Substitutions in a minibinder against a Planctomycetia HEAT repeat protein

The target was a HEAT repeat domain-containing protein from Planctomycetia, possibly a single domain of it, with the sequence: MHAEEKLALLLETVCDDCQEWRDVFGLKCLRLFDDVGPTAVRAVAELMASTAENAAKLHGSFLLAHSHQPEAARALTDILDVRQDDEVLEQIFEDSTDSPTMRTHAPFIARARDLSQRWSNSSLDDFLRSLGAAAG

The 70-residue starting binder was: SSLSDFSPEELKKLSAKGKVYAFFRERVRREAAEGGPMTAAEILEREVLMASVIDPDFDPDLFRRYVAAQ

Co-folded model of the target and the binder:
Amino acid sequence: MHAEEKLALLLETVCDDCQEWRDVFGLKCLRLFDDVGPTAVRAVAELMASTAENAAKLHGSFLLAHSHQPEAARALTDILDVRQDDEVLEQIFEDSTDSPTMRTHAPFIARARDLSQRWSNSSLDDFLRSLGAAAG
Amino acid sequence: SSLSDFSPEELKKLSAKGKVYAFFRERVRREAAEGGPMTAAEILEREVLMASVIDPDFDPDLFRRYVAAQ
């Protein structure tokens, strides 16, 4: 399958509102996402910056947070500058807590600490606490 | 019955990959309705191609046999 077709298939699957998306598609989509490369990172980041349905943004959070691509960590950091529903922010910090990459990405950590001064949220607090465990 | 042609291991694989296959079956059917007539063989090959791209553990020959048995 051509790279452009792989990207289209990936985006269609990300936009599906299946309640079991992470169990059915999560790791499968992540493998394809990393195979397509930086073009996929840009496309998912654009989706998350748009007025797309929150379900698609929750799936985008999983891909960006767990990707091996350095562009993905930067993209997820930039998404914190875009107005997001609390549900999406919560998912970003939950996914980032499970990501060694995001727990060591200084720009993201700086944005998380700044946000914690003006937003009270358990997912954000859990993420910040996880950084202390990693330092130990 | 058509399911008697499948081993317990094959039935387990069919069950485990059923949601992936069902997703692409629905997508291909929408494409066929919008883009003009497709044969049953063309529909099936498109379905298993898309599932195989997303899921490297997807067994297209197993699903070809399953669809043929229905």

The target site comprised helical residues K6, L9, L10, E12, T13, D23, V24, F25, K28, C29, R31 and L32, and loop residues M1, D16, D17, C18 and E20. The binder faced it with two helices and a loop. All structures and binding changes were computed predictions, not measurements. Each variant was built on and compared with the reference, the best design up to that point.

R30I+D55E was expected to weaken the complex greatly. Binder R30, in helix 1, had formed a salt bridge with target E12, and binder loop residue D55 another with target K28. The variant could not be placed reliably on the target. Isoleucine removes one charge and glutamate extends the reach of the other, so either may have contributed.

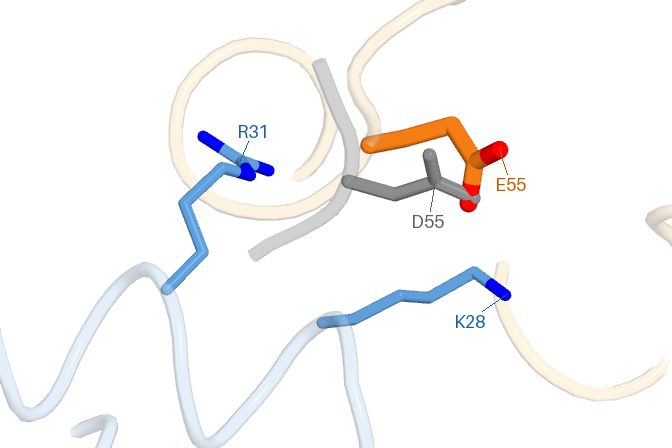
D55E beside target K28 and R31, with the old side chain in gray, the new one in orange and target residues in blue. Here and below, any dashes link polar atoms that lie close in one sampled model; a bond that most other predictions lack is treated as absent in the text.

Taken alone, K17N was predicted to bind less tightly than the reference. Asparagine removed a positive charge in binder helix 1 near target K28, which it only grazed. However, the salt bridge from binder D55 to that lysine disappeared, as did packing of binder L49 on target M1 and binder V53 on target L9. These losses may have outweighed the reduced repulsion and the contacts gained elsewhere.

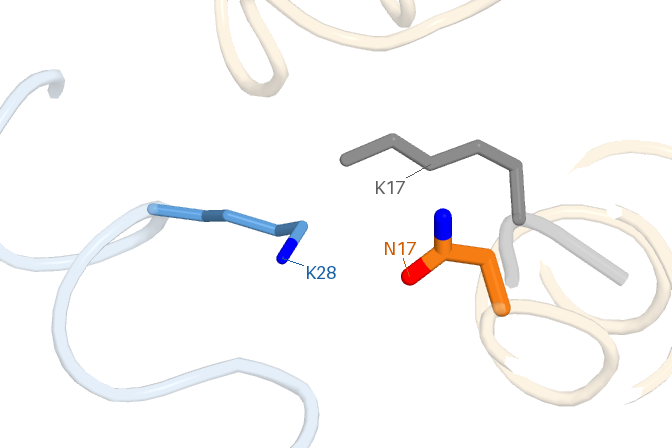
K17N beside target K28.

Predicted binding of K19R+I54K was severely impaired. Binder K19, in helix 1, had paired with target E20 and packed on target V24, while binder I54, in helix 2, had rested against target K28. No dependable pose emerged. Arginine preserves the charge at 19, whereas lysine at 54 brings a like charge toward target K28, a plausible but unisolated cause.

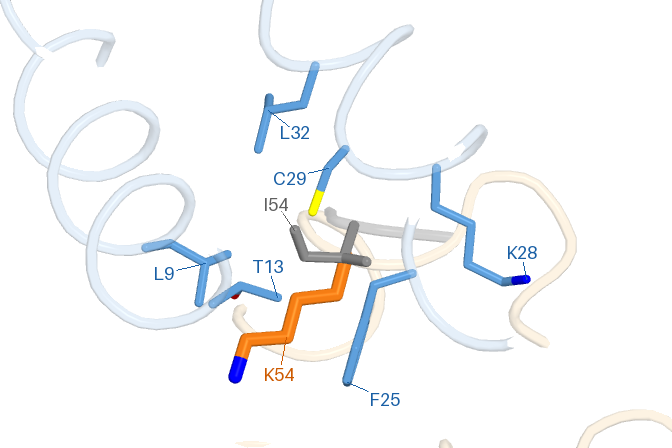
I54K laid onto the earlier pose, with target L9, T13, F25, K28, C29 and L32.

F23K was expected to weaken the complex sharply. The phenylalanine in binder helix 1 had packed against target E12, T13, D16 and F25, and the lysine variant had no well-defined binding mode. Despite the nearby acids, a flexible positive side chain apparently could not replace the broad aromatic surface.

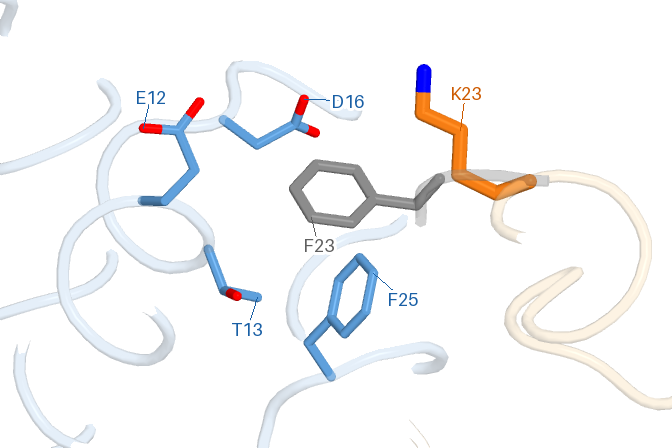
F23K laid onto the earlier pose, with target E12, T13, D16 and F25.

On its own, K12E was predicted to bind about as tightly as the reference, and it was not retained. Neither side chain at this position in binder helix 1 made a persistent target contact, which probably explains why charge reversal was tolerated.

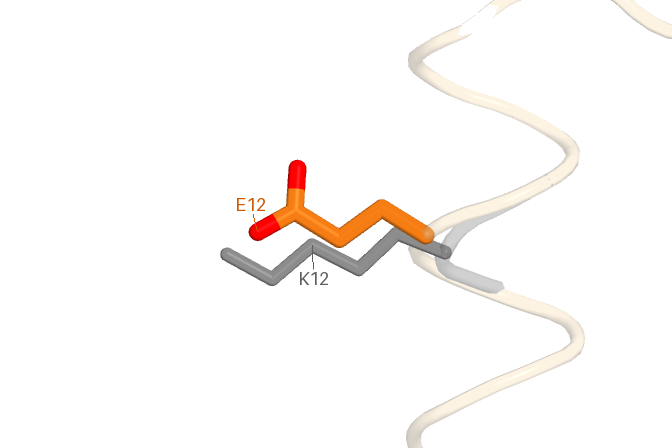
K12E, with the old binder laid onto the new pose and no target residue close enough to draw.

Modelled binding of K13R+M50R was improved, and this variant became the reference. Binder position 13, in helix 1, stayed clear of the target. In binder helix 2, M50 had packed on target L9. Arginine kept that contact, packed on target E12, formed salt bridges with target E12 and D16, and hydrogen-bonded to target T13. Its aliphatic stem and charged tip appeared suited to a hydrophobic patch bordered by acids, although this pair did not separate the two substitutions. Binder F24 also moved from target L9 to F25, and binder F23 from target T13 to C18.

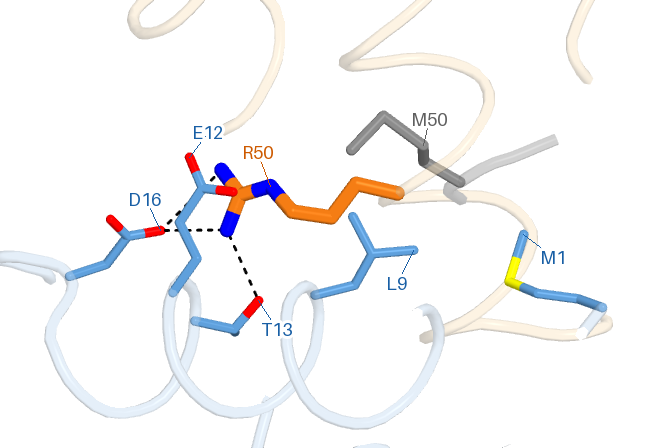
M50R with target M1, L9, E12, T13 and D16.

I54Y+P56R was expected to destabilize the complex greatly. In the new reference, binder I54 packed on target T13, F25 and C29, with a backbone hydrogen bond to target R31, against which binder loop residue P56 also lay. The variant's placement was uncertain. Tyrosine may have been too bulky, or the new arginine may have been repelled by target R31.

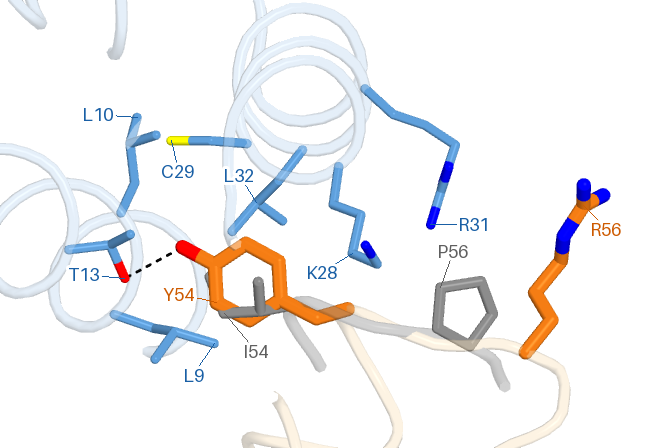
I54Y+P56R with target L9, L10, T13, K28, C29, R31 and L32.

The R46H+I54A variant was predicted to bind far less tightly than the reference and yielded no reliable complex. Binder R46, in helix 2, had only brushed target E12, whereas binder I54 lay among target T13, F25 and C29. Alanine would leave much of that space empty, though the loss of positive charge at 46 could also have mattered.

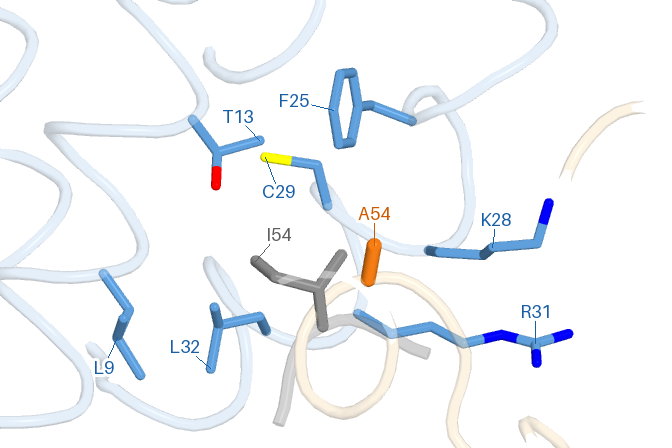
I54A with target L9, T13, F25, K28, C29, R31 and L32.

Predicted binding of F23K on this reference was severely impaired. The binder's ring had now been packing on target D16, C18 and F25, and lysine again left the pose unresolved. The same result in both backgrounds suggested that aromatic packing here mattered more than possible charge pairing.

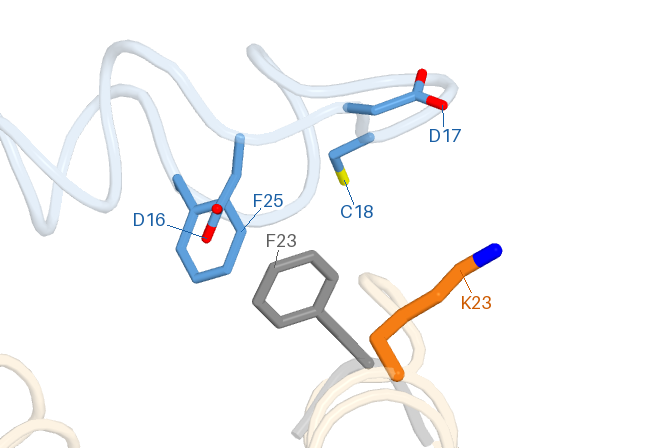
F23K laid onto the earlier pose, with target D16, D17, C18 and F25.

R46E+D55S was expected to weaken the complex greatly, and no credible arrangement was obtained. Glutamate at binder position 46 would put a negative charge near target E12, while serine at binder position 55 removed the acid that had lain against target K28. Both could reduce charge complementarity, and their effects were not separated.

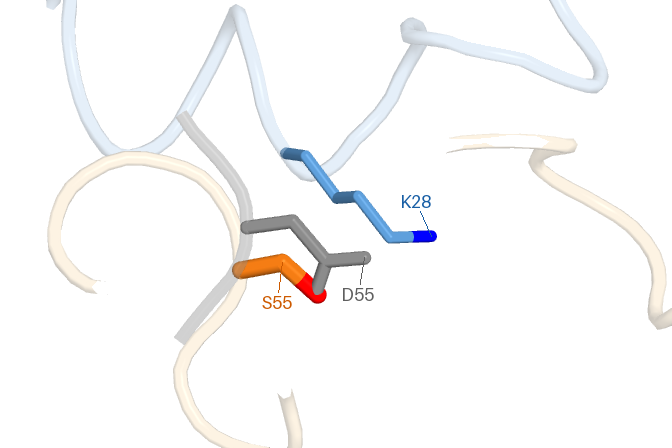
D55S beside target K28.

Taken alone, I54V was predicted to bind far less tightly than the reference. Valine is also hydrophobic and branched, and only one carbon smaller, yet the binder no longer docked convincingly. The fit of isoleucine against target T13, F25 and C29 therefore seemed to depend on size and shape as well as hydrophobicity.

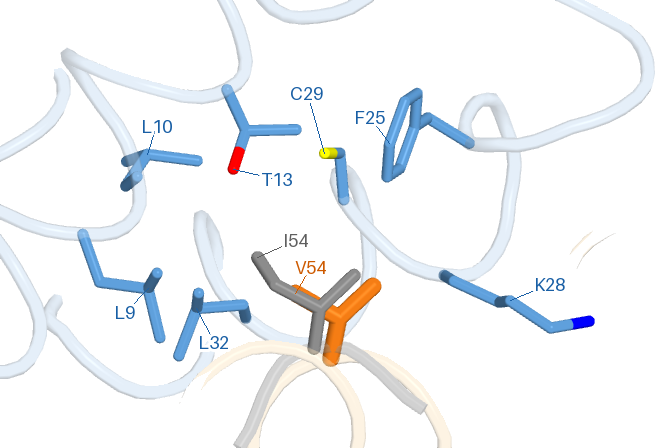
I54V with target L9, L10, T13, F25, K28, C29 and L32.

Modelled binding of R50L was greatly impaired. Leucine packed on target M1 and L9 but could not supply the arginine's salt bridges to target E12 and D16 or its hydrogen bond to target T13. The pose shifted, with binder F24 returning from target F25 to L9 and binder R27 losing a salt bridge to target D16. This single substitution suggested that R50 helped hold helix 1 in position.

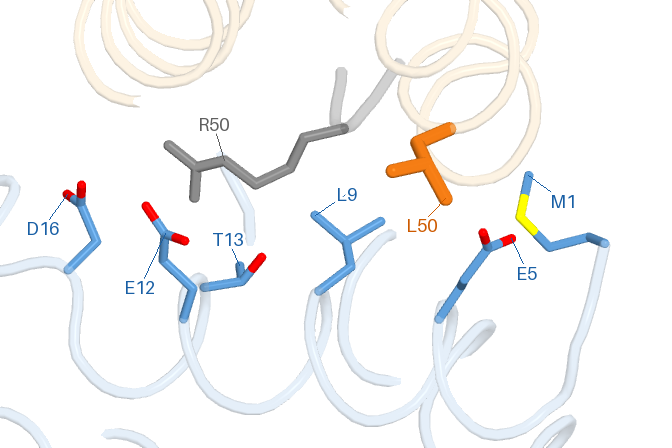
R50L with target M1, E5, L9, E12, T13 and D16.

R25L was expected to strengthen the complex and was carried forward. Neither residue at this position in binder helix 1 touched the target consistently, and the only new proximity was between like charges, binder E31 and target E12. The contacts did not explain the gain; an effect on the binder's own fold was possible.

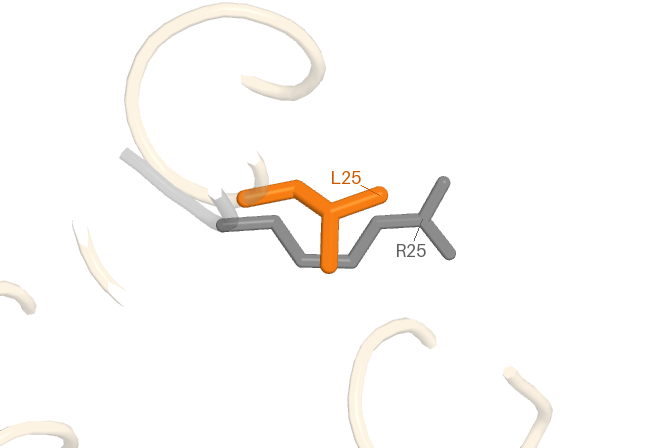
R25L, with no target residue close enough to draw.

The P37G+R50I variant was predicted to bind much less tightly than the reference. Binder loop position 37 made no lasting target contact with either residue. Isoleucine at 50 kept the packing on target L9 and E12 but lost the arginine's polar interactions, and the backbone hydrogen bond from binder V53 to target R31 disappeared. Added loop flexibility from glycine may also have contributed.

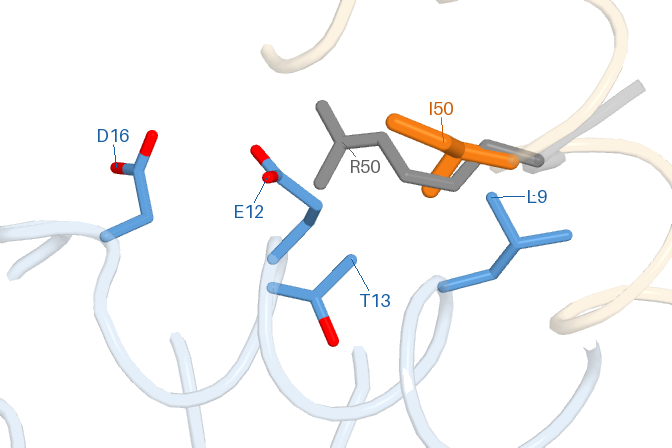
R50I with target L9, E12, T13 and D16.

Predicted binding of R50K was impaired. Although still positive, the side chain touched only target M1, abandoning target L9, E12, T13 and D16. The pose shifted, and binder F24 again left target F25. Lysine's single amino group apparently could not span several partners as arginine's guanidinium group had.

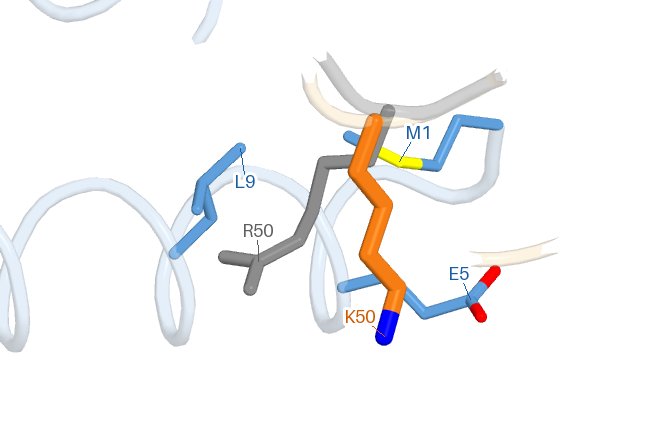
R50K, with the old binder laid onto the new pose, and target M1, E5 and L9.

K17N on this reference was expected to strengthen the complex, and it was retained. Binder K17 had made no stable contact here, and asparagine only skimmed target K28. However, binder D55 gained a salt bridge to that lysine, and binder K19 paired with target D23 and packed on target V24. The same substitution had cost the D55 bridge in the starting design, so its effect was probably indirect and dependent on the surrounding pose.

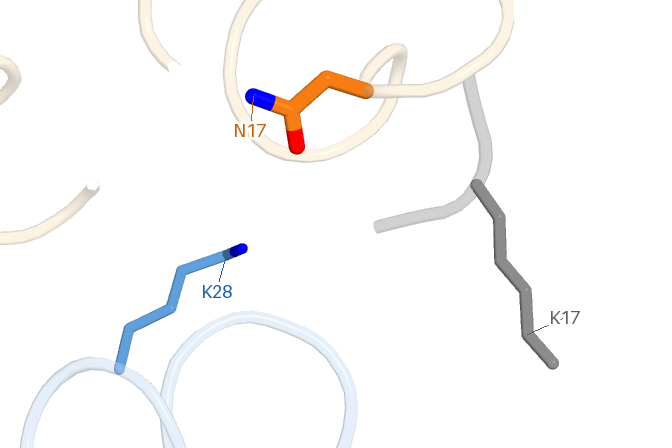
K17N, with the old binder laid onto the new pose, beside target K28.

Taken alone, R50I was predicted to bind less tightly than the new reference. Isoleucine again packed on target L9 and E12 without the salt bridges or hydrogen bond, and binder K19 lost its pairing with target D23. Nonpolar packing seemed to replace only part of the arginine's contribution.

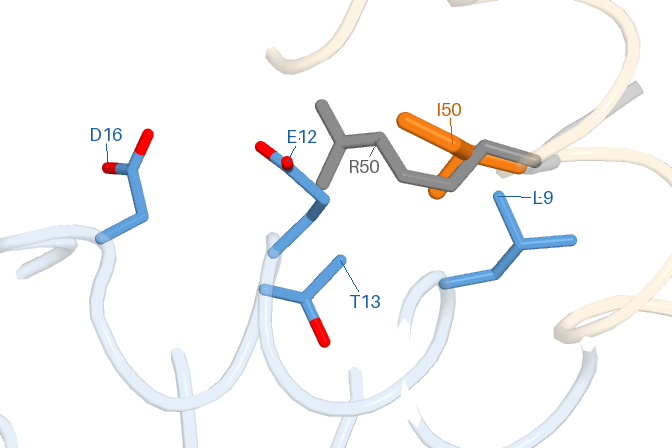
R50I with target L9, E12, T13 and D16.

Modelled binding of N17K+R50M, which restored two starting residues, was severely impaired. Binder K17 again placed a positive charge near target K28, and methionine packed on target M1 and L9 without the arginine's polar network. The pose shifted, separating binder F23 from target C18 and binder F24 from target F25. Both reversions may have contributed.

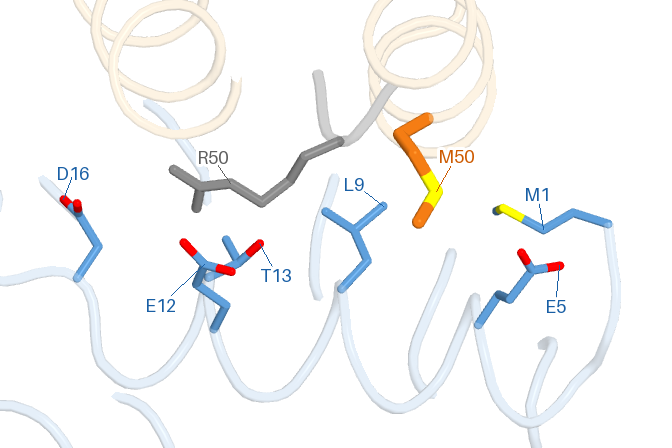
R50M with target M1, E5, L9, E12, T13 and D16.

R50K+P56E was expected to weaken the complex greatly. Lysine packed on target M1 and L9 but formed neither of the arginine's salt bridges. Glutamate at binder position 56 scarcely reached target R31, so proline's packing was lost without a compensating ion pair. The drop exceeded that of R50K alone, although the references differed.

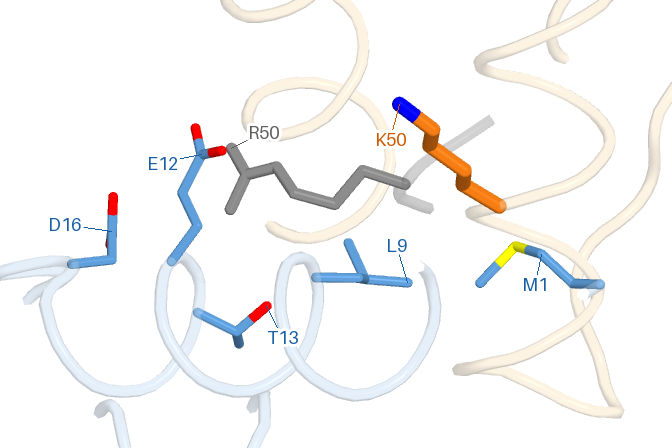
R50K with target M1, L9, E12, T13 and D16.

The best design carried K13R+K17N+R25L+M50R. It had a confidently modelled interface and was predicted to bind far better than the starting binder. Its sequence was: SSLSDFSPEELKRLSANGKVYAFFLERVRREAAEGGPMTAAEILEREVLRASVIDPDFDPDLFRRYVAAQ

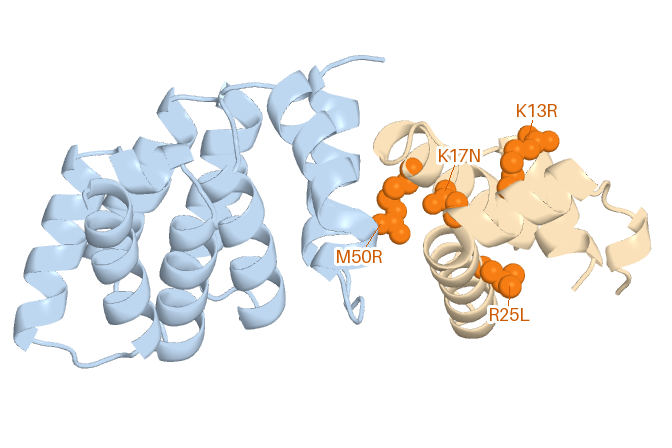
The final complex, with the target in pale blue, the binder in pale orange and side chains that differ from the start as orange spheres.

Overall, the predictions favored a closely fitted hydrophobic center bordered by complementary charges. They favored arginine at binder position 50, packing on target L9 while engaging target E12, T13 and D16; isoleucine at 54, against target T13, F25 and C29; and phenylalanine at 23, against target D16, C18 and F25. Binder F24 and V53 extended the packing, and binder K19, R27, R46 and D55 formed salt bridges with target E20/D23, D16, E12 and K28, respectively, though none of these was tested alone. Leucine at binder position 25 helped for unclear reasons, and asparagine at 17 helped only in the later background. The changes to avoid were lysine at binder position 23, nonpolar residues or lysine at 50, and departures from isoleucine at 54, where even valine caused a large predicted loss.